The target is a YceI family protein from Saprospiraceae.

Target sequence: MMLRNTYIGLFFLVICYSGFGQSESSFIKFKIKNAGLYTNGYFSQYNFDLYYNKANPQQSKFNGTLRASSINTGVTMRDNHLRSKEYFNVLDFPEIIFISSNINVISSNELNVSGTLNIKGISKKVSFNVKVSSDTNKDVLNATLVLNRLDFGIGKSSWTLSDVVSLNLRYTQENK

Starting nanobody, numbered sequentially along its chain: EVQLVESGGGLVQAGGSLRLSCVASGITVSTAQLAWYRQPPGNERDWVATIIEDVVIYADSVKGRFTVSRDNAKNTLYLQMNSLEPEDTATYYCWDGKNAIWGQGTLVTVSS

Predicted complex (target, then binder):
């Protein structure tokens, strides 16, 4: 039992690293509550344009884009519905974009990042905290962001689908 | 009515350069949210670069080779493409992110 679980765990780690085609240490994940249950998802295609200035963190730049059609919740029909005109409308608005405008240092391992988020052609100012973990080889930046999907015209108000979406973001930068 | 018209495409040898233009009407380029996309033959449109509030973000595949700029007096967005590779062969489109308007495209062919 334990040996099989150990091998399965190691095998899954290898598959995860090779199966996504993105940096294994970076991701854009989300969750939303629907009828009392959480639906998890991620975006598999994105570009980070990030510069974490370790010596002067206020001079950092956190810009990025992700391809809205790369949304994946594990259910093909749901993913197609999310790409439709009512939700992300990926034919007309293929990219989700974030441009940082202000970075404040909270502590030695935490920043506040403010900027403009554009989804479905609608721009909103957002602010969130970024936690930084560093070792001799890399810096890992983690953030959680909470959004209201209706602010961006993503679907309509619903008795079952929450307005609130939680995002979990990670970026890893190598320390040369 | 918002309209975007691309030009400047053509045939170029690998390692060469081209500058694409996107002339806008119905919007003001200096304050607009604009992007360049490309569609390689037989493939989906790929994102190339976006300009918002004078910040430009590039796809990794073009970073360091392509440059976006604007001429506000001519209401025109530019894409300067250097060190072109055969993989850059595509129809290039200008896109208005606020109104979801696409141009008609201009074909770039890079030969080896």
């Amino acid at each position: 039992m334990m040996l099989r679980n150990t091998y399965i765990g190691l095998f899954f780690l290898v598959i995860c690293y090779s199966g996504f085609g993105q940096s294994e240490s970076s991701f854009i994940k989300f969750k939303i509550k629907n009828a009392g249950l959480y639906t998890n998802g991620y975006f598999s295609q994105y570009n980070f344009d990030l510069y974490y200035n370790k010596a002067n963190p206020q001079q950092s730049k956190f810009n990025g884009t992700l391809r809205a059609s790369s949304i994946n919740t594990g259910v093909t029909m749901r993913d197609n519905h999310l790409r439709s005109k009512e939700y992300f409308n990926v034919l007309d608005f293929p990219e989700i974009i974030f441009i940082s405008s202000n970075i404040n240092v909270i502590s030695s391992n935490e920043l506040n990042v403010s900027g403009t988020l554009n989804i479905k052609g609608i721009s909103k100012k957002v602010s969130f905290n970024v936690k930084v973990s560093s070792d001799t080889n890399k810096d890992v930046l983690n953030a959680t962001l909470v959004l209201n999907r209706l602010d961006f015209g993503i679907g309509k108000s619903s008795w079952t689908l929450s307005d609130v979406v939680s995002l979990n973001l990670r970026y890893t930068q190598e320390n040369k | 009515e918002v309209q975007l018209v691309e030009s400047g495409g053509g045939l170029v040898q690998a390692g060469g350069s081209l500058r694409l233009s996107c002339v806008a009407s119905g919007i003001t380029v200096s304050t607009a949210q604009l992007a360049w996309y490309r569609q390689p033959p037989g493939n989906e449109r790929d994102w190339v670069a976006t300009i918002i509030e004078d910040v430009v973000i590039y796809a990794d595949s073009v970073k360091g080779r392509f440059t976006v700029s604007r001429d506000n007096a001519k209401n025109t967005l530019y894409l300067q493409m250097n060190s072109l590779e055969p993989e850059d062969t595509a129809t290039y489109y200008c896109w208005d992110g606020k109104n979801a308007i696409w141009g008609q495209g201009t074909l770039v062919t890079v030969s080896s």

Every structure and every verdict on binding here comes from a prediction, not a measurement.

Problem. What does T50F, in the binder's CDR2, do to the starting design?

Solution. Computed binding goes up sharply, and this variant becomes the incumbent. Threonine lies against target I97 alone, whereas phenylalanine also reaches T65 and E95 on the target's strands. The larger, nonpolar side chain probably covers surface that threonine leaves open.

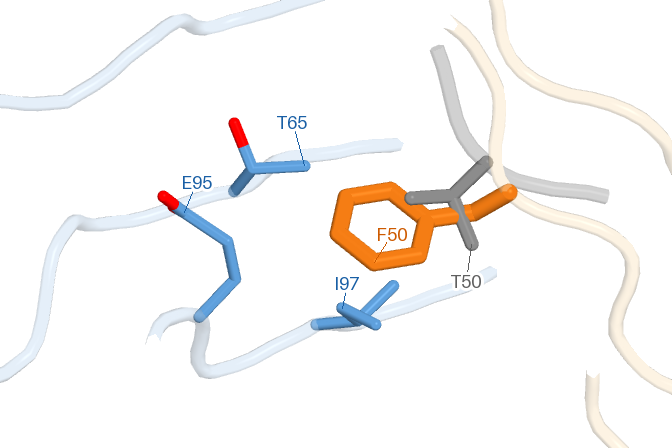
T50F beside target T65, E95 and I97, with the old side chain gray, the new one orange and target residues blue. These views use one predicted model apiece and draw its polar contacts as dashes; the description keeps to bonds found in a majority of the models.

Problem. With F50 carried forward, how does A100K in CDR3 fare?

Solution. It ranks far lower. The binder's alanine rests against target loop residues D92 and F93, but with lysine no reliable complex emerges. Although D92 offers an opposite charge, there may be too little room for a long side chain.

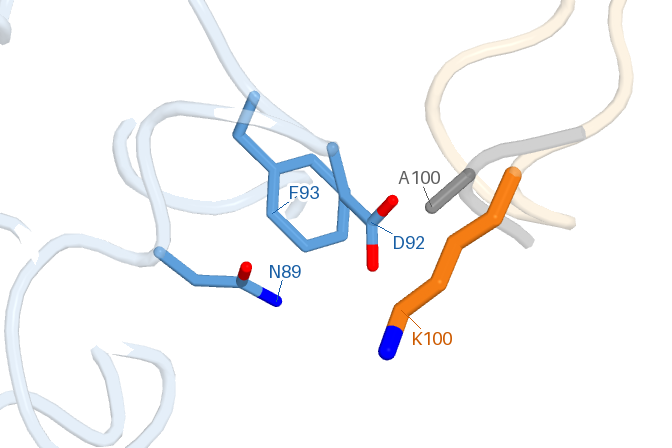
A100K with target N89, D92 and F93.

Problem. What follows from W95I, also in CDR3?

Solution. The substitution is predicted to impair binding. Tryptophan hydrogen-bonds to the backbone of target D92 and leans on F93, while isoleucine keeps no consistent contact. Its shorter side chain has no hydrogen-bond donor, which plausibly accounts for the decline.

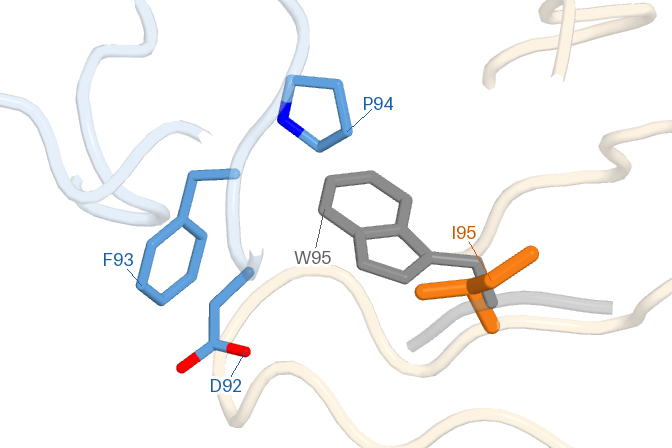
W95I with target D92, F93 and P94.

Problem. E53F trades a charge in CDR2 for an aromatic ring. Where does it rank?

Solution. Far below the incumbent. Glutamate forms a hydrogen bond with target T116 and a salt bridge with K125. Phenylalanine's side chain can supply neither, a likely reason that the variant cannot be placed with confidence.

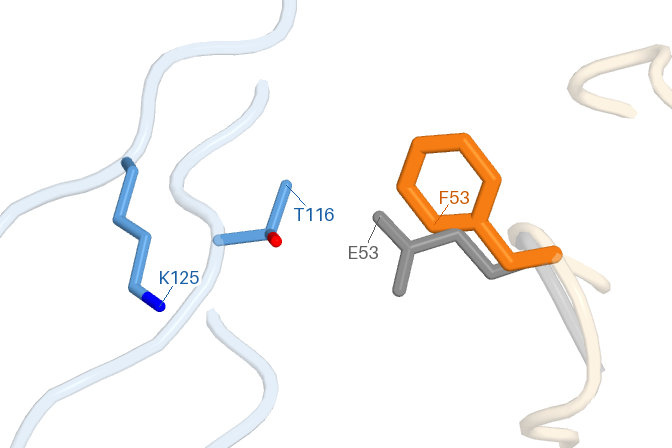
E53F with target T116 and K125.

Problem. How does the design respond to I52N in CDR2?

Solution. Computed binding drops steeply. Isoleucine nestles against target I97 and I99, whereas asparagine finds no stable contact, and binder E53 also loses its links to target T116 and K125. The hydrophobic contact may hold this stretch of CDR2 in place.

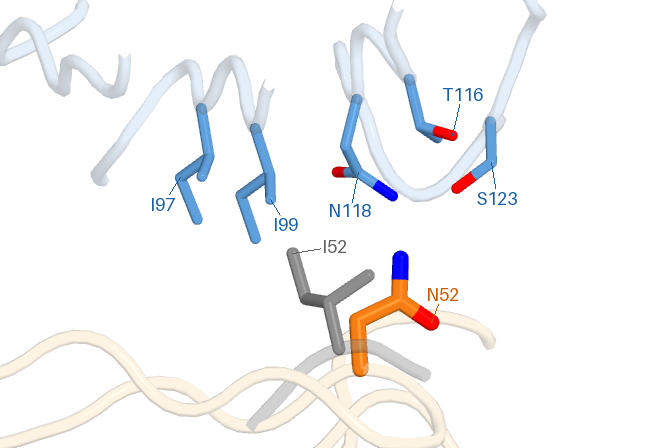
I52N with target I97, I99, T116, N118 and S123.

Problem. What is the effect of W95F, which exchanges one aromatic residue in CDR3 for another?

Solution. This variant ranks much lower. Phenylalanine only grazes target D92, giving up tryptophan's hydrogen bond to that backbone and its contact with F93. An aromatic ring alone seems insufficient, though the contacts do not explain why it fares worse than isoleucine.

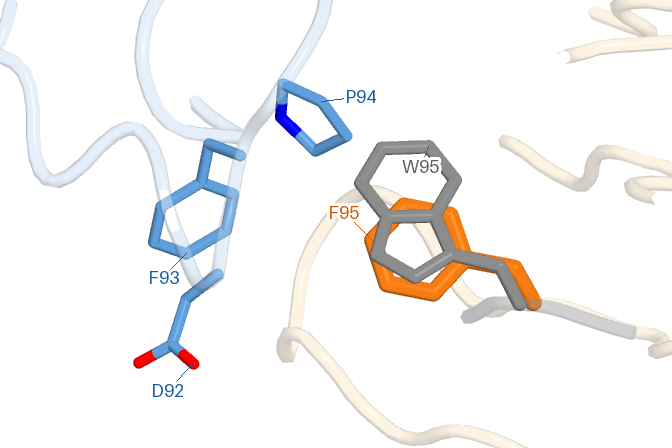
W95F with target D92, F93 and P94.

Problem. F50Y adds a hydroxyl to the binder's CDR2 ring. What happens?

Solution. Computed binding goes down. Tyrosine stays against target I97 and hydrogen-bonds to N118, but leaves T65 and E95. Binder E44 also gains a salt bridge to target R67. The new polar interactions apparently do not repay the lost packing.

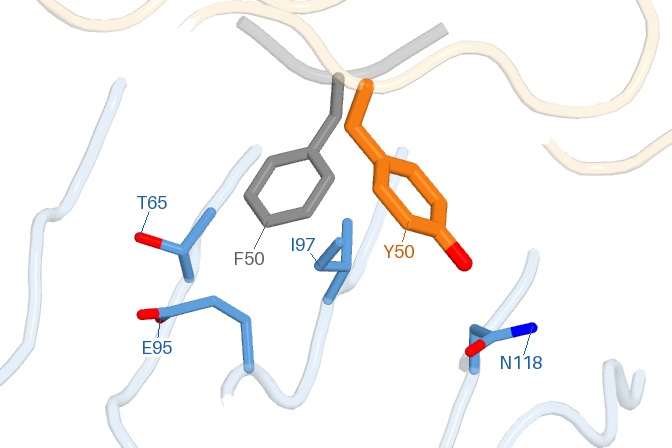
F50Y with target T65, E95, I97 and N118.

Problem. How does E53P in CDR2 compare with the incumbent?

Solution. It is predicted to impair binding severely. Proline removes the carboxylate that engages target T116 and K125, and the binder's placement becomes uncertain. Backbone strain could contribute, but loss of those polar links would explain both this result and E53F.

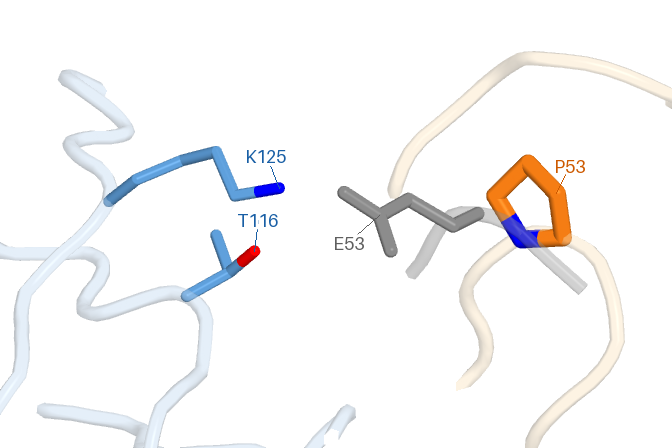
E53P with target T116 and K125.

Problem. What does F50P do in the same binder loop?

Solution. The variant falls far down the ranking. The ring spanning target T65, E95 and I97 is gone, and no dependable pose remains. Proline has little reach and lacks a backbone NH, so it may both uncover this surface and distort CDR2.

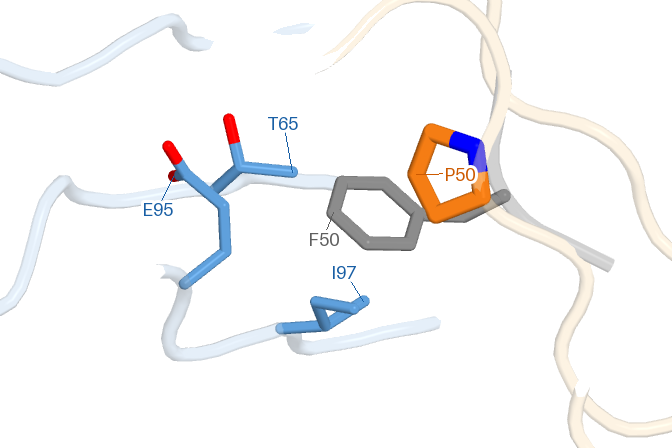
F50P with target T65, E95 and I97.

Problem. F50R gives the binder a long, positively charged side chain. What is the result?

Solution. Computed binding is greatly reduced. Arginine might in principle pair with target E95, but the model settles on no convincing arrangement. Burying a charge where phenylalanine meets target T65 and I97 is probably costly.

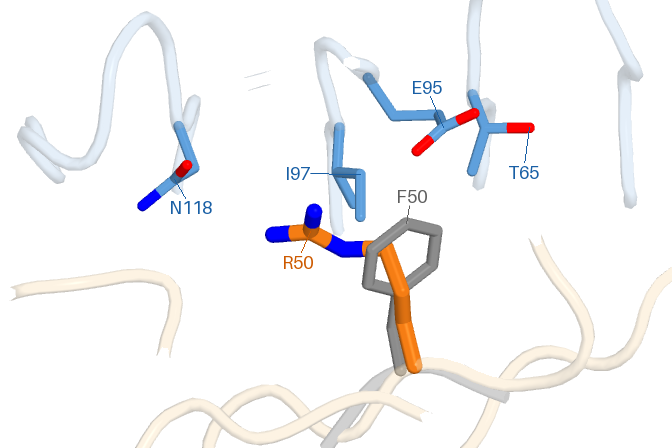
F50R with target T65, E95, I97 and N118.

Problem. Where does A100H in CDR3 leave the design?

Solution. It ranks much lower. Alanine's fit against target D92 and F93 gives way to an unreliable pose. Histidine and lysine differ chemically but are both much larger than alanine, which suggests that space is the constraint.

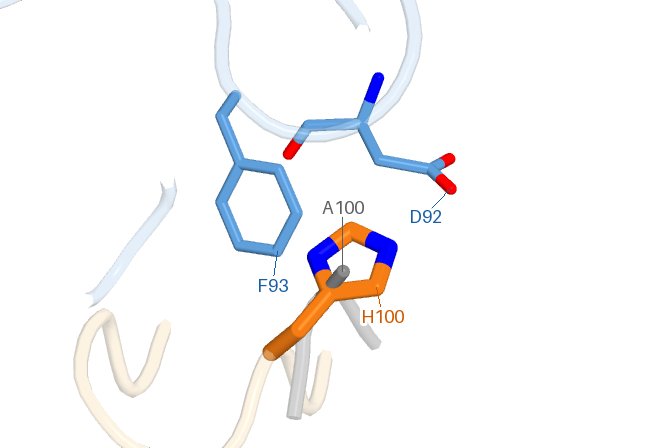
A100H with target D92 and F93.

Problem. G97R introduces a side chain in CDR3. How does it fare?

Solution. Predicted binding suffers heavily. Glycine merely brushes target F93 and G121. Arginine hydrogen-bonds to the backbones of target E95 and N118 and to the N118 side chain, and lies along I97 and N118. Binder W47 gains contact with target N47, but binder E53 loses its salt bridge to target K125. That loss, or the cost of burying arginine, may outweigh the added contacts.

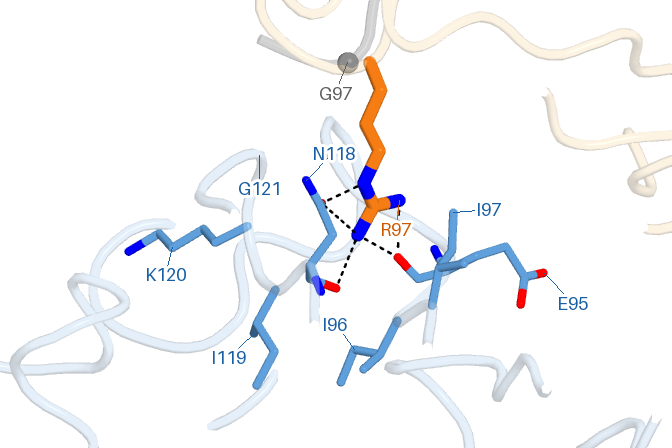
G97R with target residues including E95, I97, N118 and G121.

Problem. F50L makes binder position 50 aliphatic. Where does it rank?

Solution. It ranks higher and becomes the incumbent. Leucine keeps phenylalanine's contacts with target T65, E95 and I97. Binder W47 now meets target N47, binder I52 reaches target N118, and binder I57 exchanges target I99 for T65. A smaller hydrophobic side chain may cover the same patch while letting its neighbors settle more comfortably.

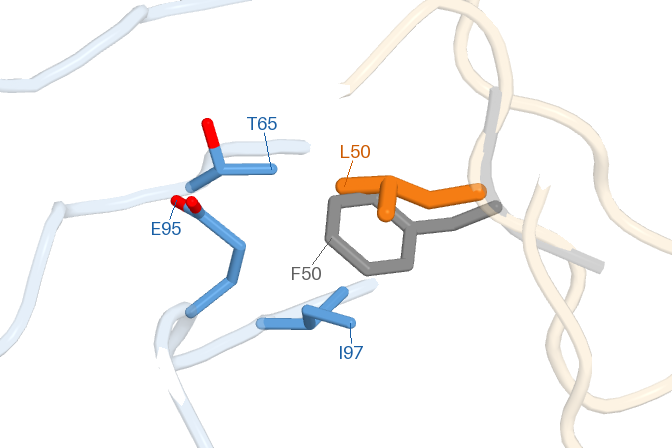
F50L with target T65, E95 and I97.

Problem. With L50 carried forward, what does I52T do in CDR2?

Solution. Computed binding plunges. The incumbent's isoleucine sits against target I99 and N118, while the threonine variant has no trustworthy pose. Threonine keeps the branching but is smaller and polar, so, as with asparagine, lost hydrophobic contact is a likely cause.

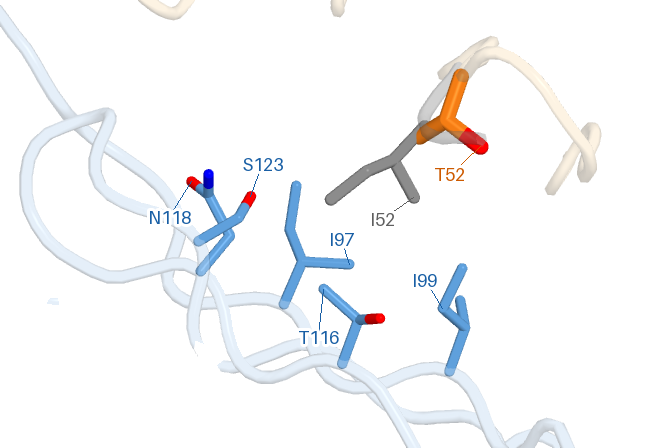
I52T laid onto the earlier design's pose, with target I97, I99, T116, N118 and S123.

Problem. What comes of K98W in CDR3?

Solution. The substitution is predicted to impair binding greatly. Lysine only skims target F93 and G121, yet tryptophan leaves the complex poorly defined. Such faint contacts do not explain so large an effect.

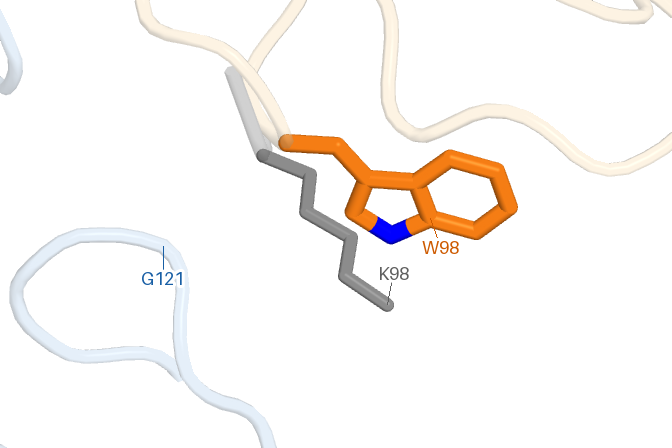
K98W with target G121.

Problem. I57V shortens a CDR2 side chain by one carbon. What is the outcome?

Solution. The variant ranks far lower. Isoleucine presses against target N63 and T65, whereas valine makes only glancing contact with D49, N63 and I99. The extra carbon seems necessary to reach the target's surface.

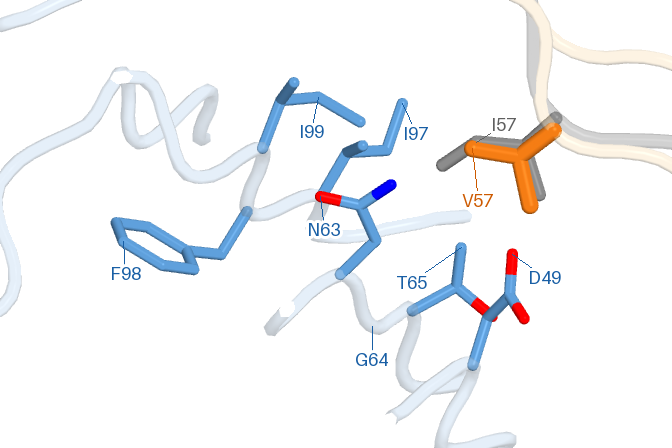
I57V with target residues including D49, N63, T65 and I99.

Problem. How does I52H, in the binder's CDR2, compare?

Solution. Computed binding goes down by a wide margin. Isoleucine's contacts with target I99 and N118 are replaced by an uncertain placement. Histidine, asparagine and threonine vary in shape but are all more polar than isoleucine, pointing to a hydrophobic preference here.

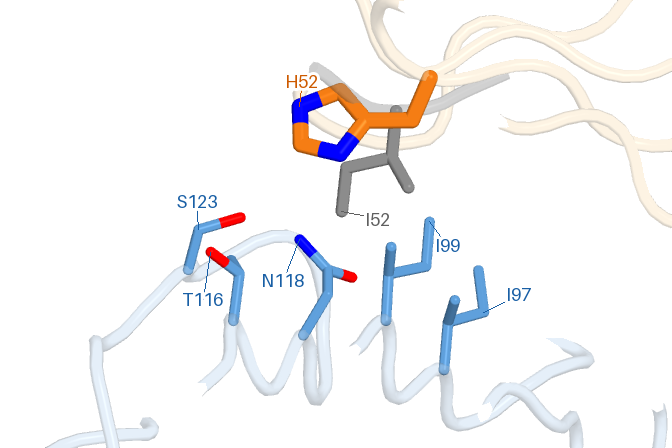
I52H with target I97, I99, T116, N118 and S123.

Problem. What happens when I57F places a ring in CDR2?

Solution. It ranks lower than the incumbent. Phenylalanine retains target N63 and T65 and spreads onto D49, G64, I97 and I99. However, binder L50 loses target I97, and binder K63 loses its salt bridge to target D49. The ring appears to gain its contacts at its neighbors' expense.

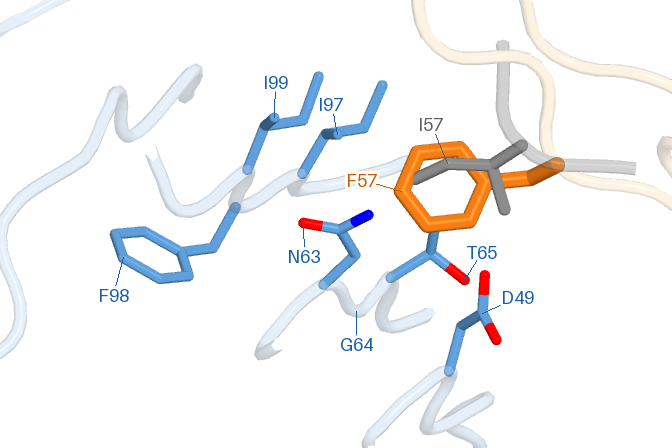
I57F with target D49, N63, G64, T65, I97 and I99.

The best design overall differs from the start only by T50L, reached by way of F50. It ranks far higher than the starting nanobody, and its interface is predicted with moderate confidence.

Final sequence: EVQLVESGGGLVQAGGSLRLSCVASGITVSTAQLAWYRQPPGNERDWVALIIEDVVIYADSVKGRFTVSRDNAKNTLYLQMNSLEPEDTATYYCWDGKNAIWGQGTLVTVSS

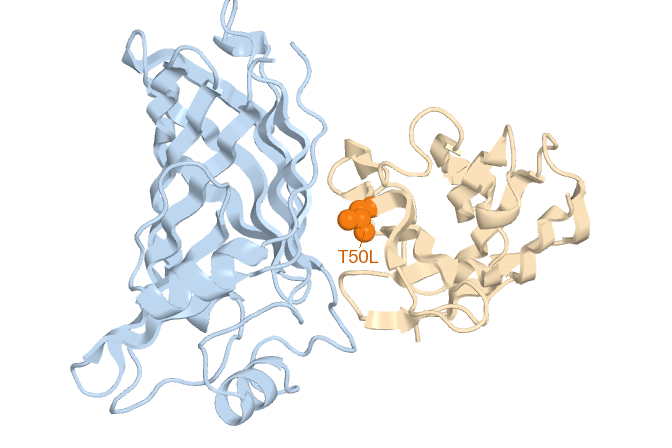
The whole final complex, with the target pale blue, the binder pale orange and the T50L side chain as orange spheres.

Against this target, the predictions favor medium-sized hydrophobic CDR2 side chains on the strand surface around target T65, I97 and I99. Leucine does best at binder position 50, followed by phenylalanine. Isoleucine is preferred to polar residues at 52, and to both smaller valine and larger phenylalanine at 57. Beside this patch, they favor glutamate at binder 53 to engage target T116 and K125. Facing the target's D92 to P94 loop, they favor tryptophan at binder 95 and a small residue, alanine, at 100.

Other contacts support the modelled interface but are untested by substitution: binder Q33 hydrogen-bonds to target N118, binder W47 covers target N47, T65 and E95, and binder D46 and K63 form salt bridges with target R67 and D49, respectively.

The predictions disfavor proline at binder 50 or 53, arginine at 50 or 97, tryptophan at 98 and added bulk at 100. They also caution against gaining contacts at the price of existing packing or the salt bridges made by binder E53 and K63.